A phenylalanine in a short helix near the start of the chain gives this binding site an aromatic landmark. The target is a segment of a bacterial aldehyde-alcohol dehydrogenase, and the binder is a nanobody. Every structure and binding effect described here is computed, not measured.

Target sequence: MDMPKSLCAFGGLDAVTHALEAYVSVLASEFSDGQALQALKLLKENLPASYNEGSKNPVARERVHSAATIAGIAFANAFLGVCHSMAHKLGSQFHIPHGLANALLISNVIRYNANDNPTKQTAFSQYDRPQARRRYAEIADHLGLSAPGDRTAAKIEKLLAWLESLKAELGIPKSIREAGVQEADFLAHVDKLSEDAFDDQCTGANPRYPLISELKQILLDTYYGREYSEGQTTAKTEAVAAPKAEKKAKKSA

Starting nanobody: QVQLVESGGGVVQPGRSLRLSCAASGFQIRWNYMGWYRQAPGKQRELVASIDGLGDDTYYADSVKGRFTISRDNSKNTMYLQMNSLKPEDTAVYYCAKVKDGGLYLGDAVWGQGTQVTVSS

In silico complex, binder last:
Amino acid sequence: MDMPKSLCAFGGLDAVTHALEAYVSVLASEFSDGQALQALKLLKENLPASYNEGSKNPVARERVHSAATIAGIAFANAFLGVCHSMAHKLGSQFHIPHGLANALLISNVIRYNANDNPTKQTAFSQYDRPQARRRYAEIADHLGLSAPGDRTAAKIEKLLAWLESLKAELGIPKSIREAGVQEADFLAHVDKLSEDAFDDQCTGANPRYPLISELKQILLDTYYGREYSEGQTTAKTEAVAAPKAEKKAKKSA
Amino acid sequence: QVQLVESGGGVVQPGRSLRLSCAASGFQIRWNYMGWYRQAPGKQRELVASIDGLGDDTYYADSVKGRFTISRDNSKNTMYLQMNSLKPEDTAVYYCAKVKDGGLYLGDAVWGQGTQVTVSS
């Protein structure tokens, strides 16, 4: 019996997400970096063939299996991020397969993380110098997606285009809505999903320290099939909001 | 909550047809590996047919190939088993299931209550 296409697609995309998050994790190291990049290369080269040909291409099947193992070793050392944090909660609440939930979220998580000037920072020193934007561009270079002279933004857009093309080939819907989650049901739960994702163990390894409102924005954008962008409703509050005034108020209190 | 409800079983003569239905609630059958299983008295539960959550790839046990057809209607969130040319050895309780890992591990499967199919002369 051939491996079902759903197992191949969801397992393969879960492995892609493992490697992507491990590579940009605040816990990433020289050891996990090499594993993450190798896993991504193997998946790019072999996942479509494994999906489409199944047992008729045992080499592609074996290489996807190896890549999933290698990605697992990478995240065991570097851990993951908010894509998995939100995917855990989305999948549990709406009974969506884990790999599908990750595949739905990953592109907007990349757009969220790829920011050299995040609007909220924590006191924890691992967030003092954002690295994710540069590291996503390195992935694009490693996968042969970039052209000579591309700047970082173009490399990241090419990484996202590859991911969306892969998802489309594997039959992944473009949004949580298209995955069959009803709007009223999603909106009734999105606040709790955002709060629970913030508290998820994977969130601590994310390269950008999130606000609950930012996670909510990613979930909403992914529900409606929108691309995440900075400066929507919640991000604007830090330019007007109390973070600087709170620091003054705490000192005067 | 996840629930599966089978219907369409009954008593029929050999050579006749039945159509089983499995109505799903609490999840979308479209994205899940789904199967029909059957259990005759004193026998272990066996896979009859399955349908993949992606692409409409299907599997059939050798004993039912050419006679049974699995299908689904995603708009009704319902899976079907069309059973033609029924034989006495098809007599069993039929279950639909939402299964994990392409049917590799049944421990986390969600089962319906089952519907009896009896083929008697």

Numbering is sequential along each chain. Initially, the binder's Trp31, in the CDR1 loop, rests against target Leu100, Pro173 and Ala179. In CDR2, Asp52 hydrogen-bonds to target Lys5 and Ser6, while Leu54 meets that phenylalanine, Phe10. All replacements are in the binder, and each variant is built from and compared with the current lead, which changes only where stated.

## Variant 1: positions 32 and 54

Valine goes in place of Asn32, which grazes target His95 and Pro97, and threonine in place of Leu54, which contacts target Lys5, Ser6 and Phe10. The complex is predicted to be far weaker than the starting one. No reliable binding geometry emerges, and neither replacement can be blamed separately.

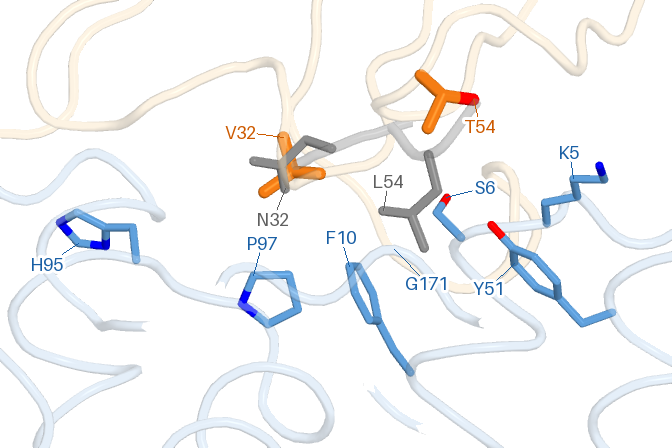
Threonine in place of Leu54 and valine in place of Asn32 near target Phe10 and His95, with old side chains gray, new ones orange and target residues blue. Each close-up shows one of several predicted models, with close polar atoms joined by dashes; a bond that most other predictions lack is treated as absent in the text.

## Variant 2: positions 31 and 53

Methionine goes in place of Trp31, which hydrogen-bonds to the target's Ala179 backbone, and glutamine in place of Gly53, which skims target Ser6. In simulations, this variant is predicted to bind far less favorably. Its placement is uncertain; losing the ring or crowding Ser6 could each be responsible.

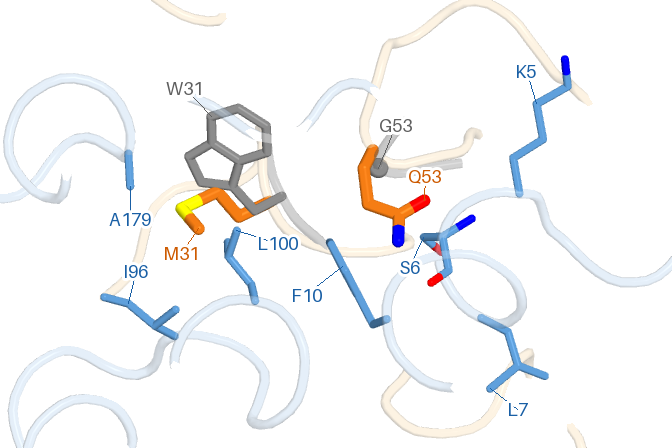
Methionine in place of Trp31 and glutamine in place of Gly53, overlaid on the earlier pose near target Ser6, Leu100 and Ala179.

## Variant 3: position 26

Gly26 in CDR1 lightly brushes target Phe94 and His95. Proline in its place is expected to raise affinity, and this becomes the current lead. Proline settles against target His95, binder Val2 loses its contact there, and binder Gln28 gains a hydrogen bond to the target's Ala179 backbone. The ring probably adds surface while stiffening the loop.

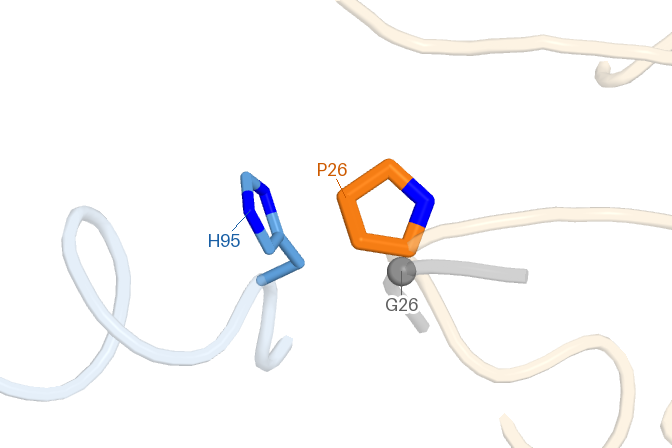
Proline in place of Gly26 beside target His95.

## Variant 4: positions 26 and 104

Glycine goes in place of Pro26, which leans on target His95, and tyrosine in place of CDR3's Leu104, which contacts target Met1. The result is predicted to be a much looser binder. Glycine only grazes His95, tyrosine scarcely reaches target Met1 and Asp2, and the binder's Gln28 hydrogen bond disappears. Removing proline probably contributes, leaving tyrosine's share unknown.

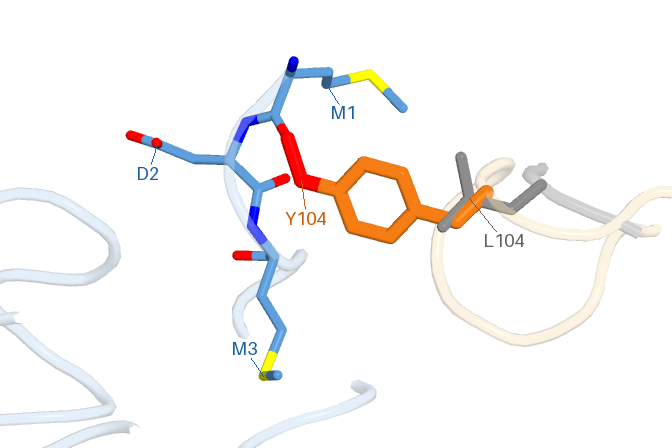
Tyrosine in place of Leu104 near target Met1, Asp2 and Met3.

## Variant 5: position 31

Leucine goes in place of Trp31, which now touches target Phe10, Pro97, Leu100, Pro173 and Ala179. The modelled complex holds together far less tightly, with no dependable arrangement. Hydrophobicity alone seems insufficient: leucine lacks both the breadth of the indole ring and its hydrogen-bond donor.

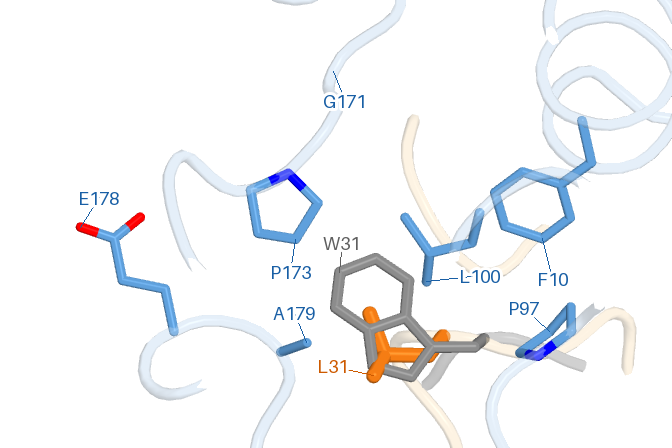
Leucine in place of Trp31 among target Phe10, Pro97, Leu100, Pro173 and Ala179.

## Variant 6: positions 27 and 54

Valine goes in place of Phe27, at the edge of target His95, and phenylalanine in place of Leu54, against target Lys5, Ser6 and Phe10. Computed binding is far less favorable, and no trustworthy pose results. Extra bulk at position 54 or disturbed CDR1 packing might explain it.

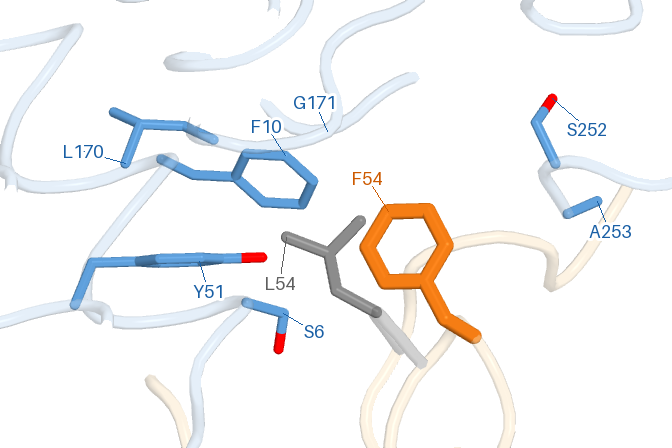
Phenylalanine in place of Leu54, overlaid on the earlier pose near target Ser6, Phe10 and Leu170.

## Variant 7: position 56

Asp56 in CDR2 makes no lasting contact with the target. Glycine in its place is expected to raise affinity and is carried forward. Glycine makes none either, so contacts do not explain the gain; it may ease the loop's turn.

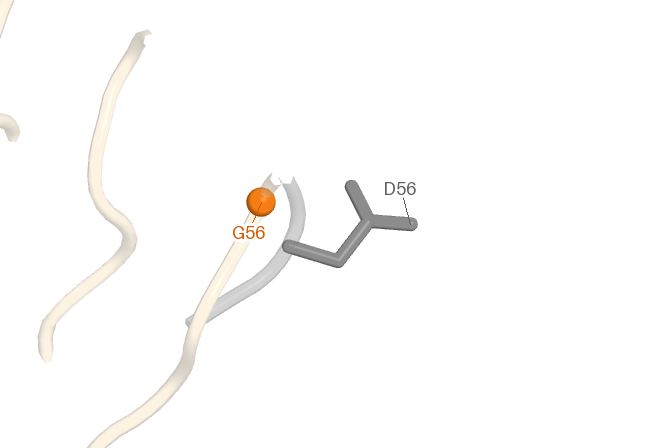
Glycine in place of Asp56, with no target residue close enough to draw.

## Variant 8: position 109

Phenylalanine goes in place of Ala109, a CDR3 residue without a steady target partner. The result is predicted to bind more tightly and becomes the current lead. The ring finds no partner itself, but binder Leu104 gains contacts with target Met3, Cys8 and Gly11, suggesting an indirect effect on CDR3's shape.

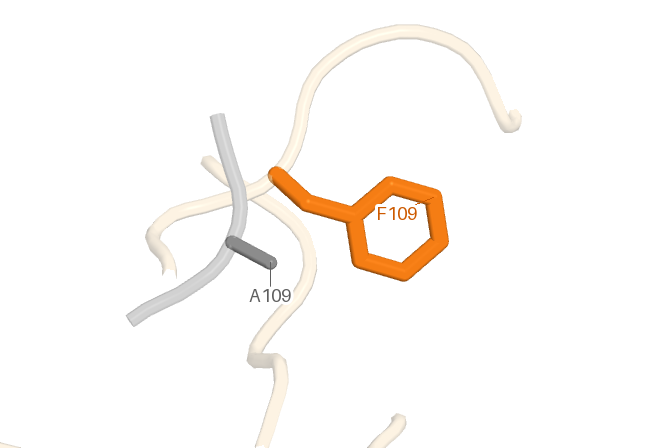
Phenylalanine in place of Ala109, with no target residue within drawing range.

## Variant 9: position 54

Tryptophan goes in place of Leu54, still against target Lys5, Ser6 and Phe10. The complex is predicted to be far weaker. Tryptophan contacts target Ser6, Phe10, Gly171, Ile172 and Pro173 and hydrogen-bonds to the Leu170 backbone. However, binder Gln28 loses target Ala179 and Gly180, and binder Leu104 loses target Cys8. The large ring apparently gains local contacts by displacing the other loops.

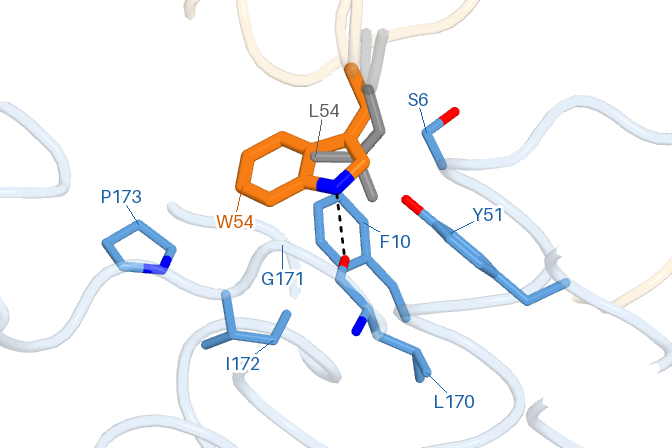
Tryptophan in place of Leu54 near target Phe10, Leu170 and Pro173.

## Variant 10: position 104

Phenylalanine goes in place of Leu104, which lies against target Met3, Cys8, Gly11, Val64 and His65. In simulations, the variant is predicted to bind about as favorably as the current lead, so leucine stays. The ring keeps those contacts and adds target Gly12 and Ala68, suggesting a patch that accommodates extra bulk without rewarding it.

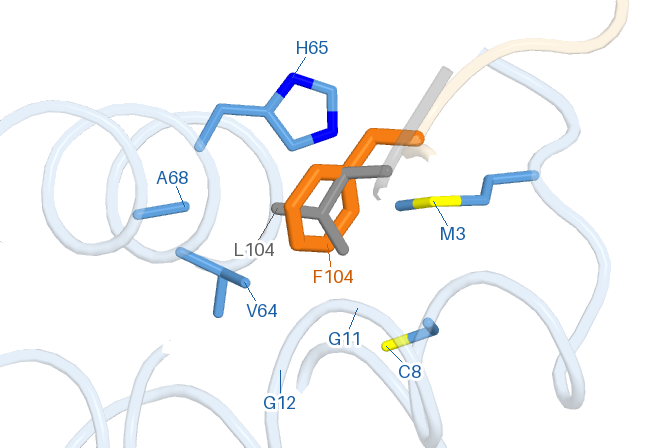
Phenylalanine in place of Leu104 among target Cys8, Gly11, Val64 and Ala68.

## Variant 11: position 57

Asp57 only brushes target Lys5. Phenylalanine in its place is expected to lower affinity. The ring rests on Lys5, while binder Leu104 loses target Cys8 and Val64. A polar residue may better suit the lysine's charged surroundings.

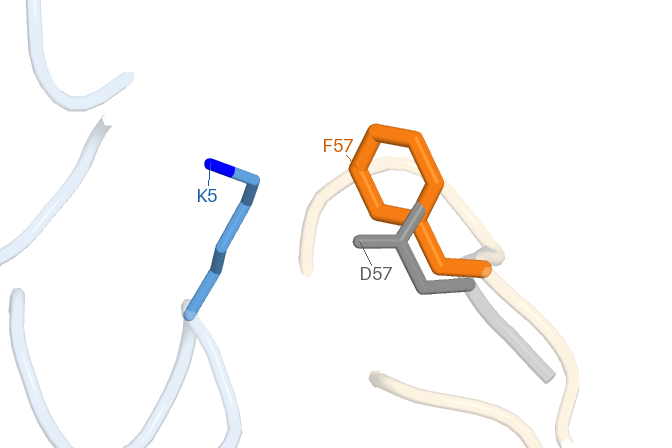
Phenylalanine in place of Asp57 beside target Lys5.

## Variant 12: positions 55 and 105

Serine goes in place of Gly55, which has no stable target contact, and glutamate in place of Tyr105, which grazes target Leu7. The result is predicted to be a tighter binder, and both replacements are kept. Serine meets target Lys5, while glutamate skims target Met3, Leu7 and His65. Binder Leu54 gains target Gly171, although binder Gln28 and Asp52 lose target Gly180 and Pro4, respectively. Either replacement could account for the gain.

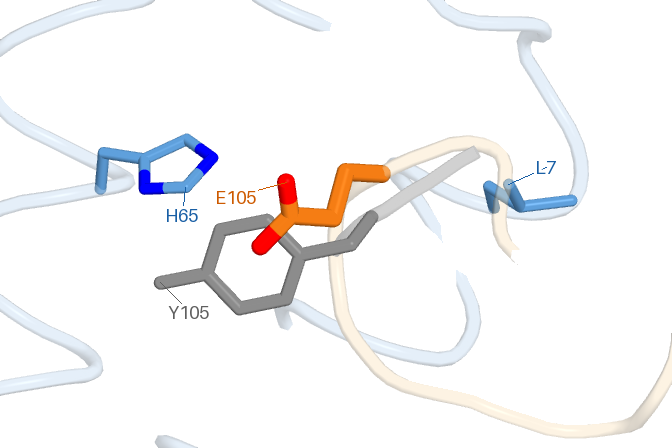
Glutamate in place of Tyr105 near target Leu7 and His65.

## Variant 13: position 52

Histidine goes in place of Asp52, which hydrogen-bonds to the backbone of target Lys5 and Ser6 and to the Ser6 side chain. The computed complex is far weaker and has no well-defined geometry. A small carboxylate probably caps the exposed backbone amides at the start of this helix, a role that bulkier histidine fills poorly.

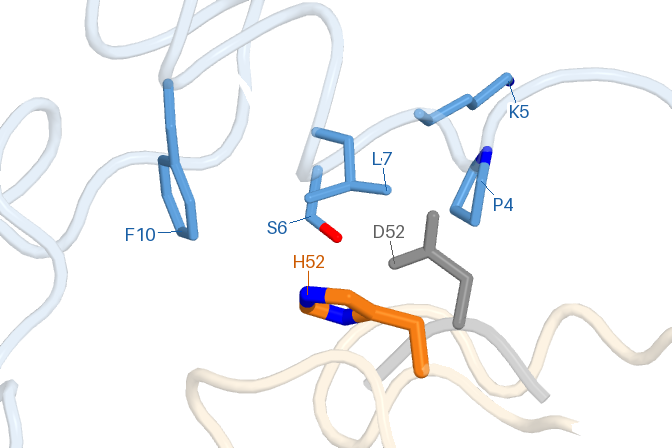
Histidine in place of Asp52 near target Pro4, Lys5 and Ser6.

## Variant 14: position 26

Glutamine goes in place of Pro26, which sits against target His95. The variant is predicted to bind less favorably than the current lead. Glutamine keeps that contact and adds a hydrogen bond to His95 through its own backbone, so proline's advantage probably lies in its rigidity.

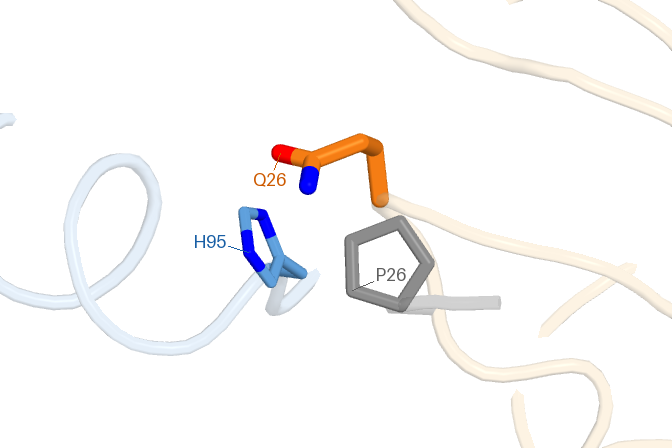
Glutamine in place of Pro26 beside target His95.

## Variant 15: position 106

Leu106 in CDR3 contacts target Met1, Pro4 and Leu7. Isoleucine in its place is expected to leave affinity roughly intact, and leucine stays. Only the Pro4 contact survives, suggesting that the others contribute little.

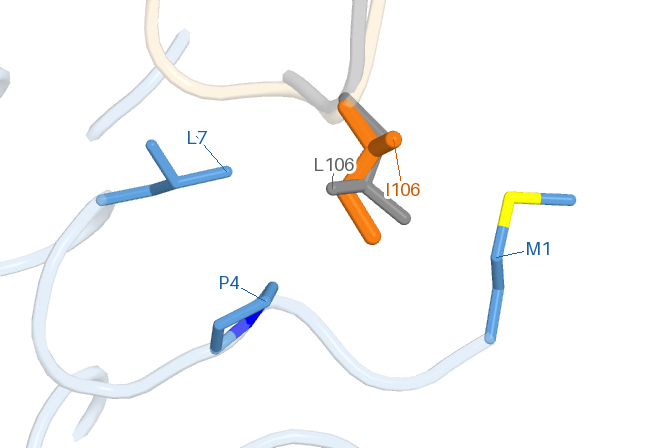
Isoleucine in place of Leu106 near target Met1, Pro4 and Leu7.

## Variant 16: position 57

Glutamine goes in place of Asp57, which now forms a salt bridge with target Lys5. Predicted binding is about as tight, and aspartate stays. Glutamine lies against Lys5, while binder Asp52 trades its hydrogen bond to that residue's backbone for simple contact. The charge at position 57 appears dispensable.

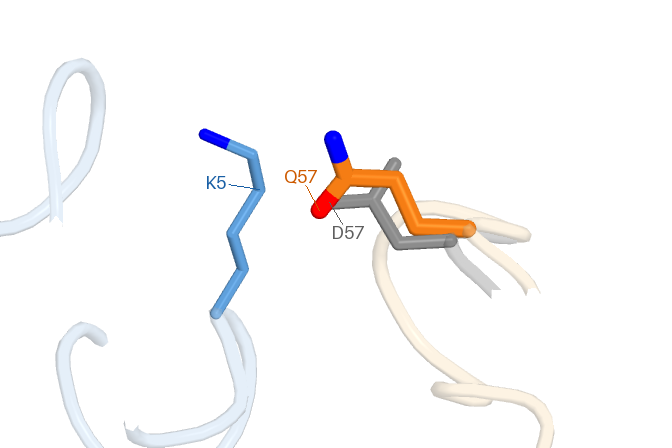
Glutamine in place of Asp57 beside target Lys5.

## Variant 17: positions 31 and 52

Phenylalanine goes in place of Trp31, seated among target Phe10, Leu100 and Ala179, and leucine in place of Asp52, bonded to target Lys5 and Ser6. The complex is predicted to be far weaker and cannot be reliably positioned. Neither new side chain can hydrogen-bond, a plausible cause, though their effects are not separated.

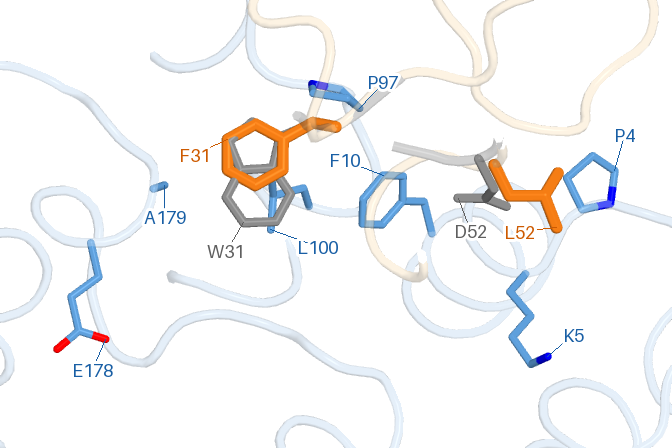
Phenylalanine in place of Trp31 and leucine in place of Asp52, overlaid on the earlier pose near target Lys5, Phe10 and Ala179.

## What the target asks of a binder

The best design is variant 12, carrying Pro26, Ser55, Gly56, Glu105 and Phe109. It is predicted to bind far better than the starting nanobody, with a confidently modelled interface.

Final sequence: QVQLVESGGGVVQPGRSLRLSCAASPFQIRWNYMGWYRQAPGKQRELVASIDGLSGDTYYADSVKGRFTISRDNSKNTMYLQMNSLKPEDTAVYYCAKVKDGGLELGDFVWGQGTQVTVSS

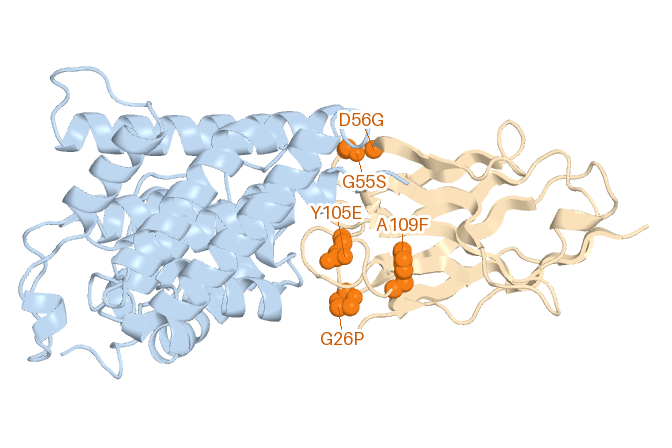
The whole final complex, with the target pale blue, the binder pale orange and side chains that differ from the start as orange spheres.

The predictions favor two anchors on the binder: tryptophan at 31, filling the hollow between target Phe10, Pro97, Leu100, Pro173 and Ala179, and aspartate at 52, hydrogen-bonding to target Lys5 and Ser6. Around them, they favor a medium-sized leucine at 54 against target Phe10, a rigid proline at 26 against target His95, and hydrophobic residues at 104 and 106, where shape can vary somewhat. Position 57 accepts a polar residue, charged or neutral. Binder Gly56 and Phe109 seem to help indirectly, while Ser55 and Glu105 are supported only as a pair.

The predictions argue against replacing either anchor, loosening the backbone at 26, or putting bulky aromatics at 54 or 57, even where a larger ring makes more local contact.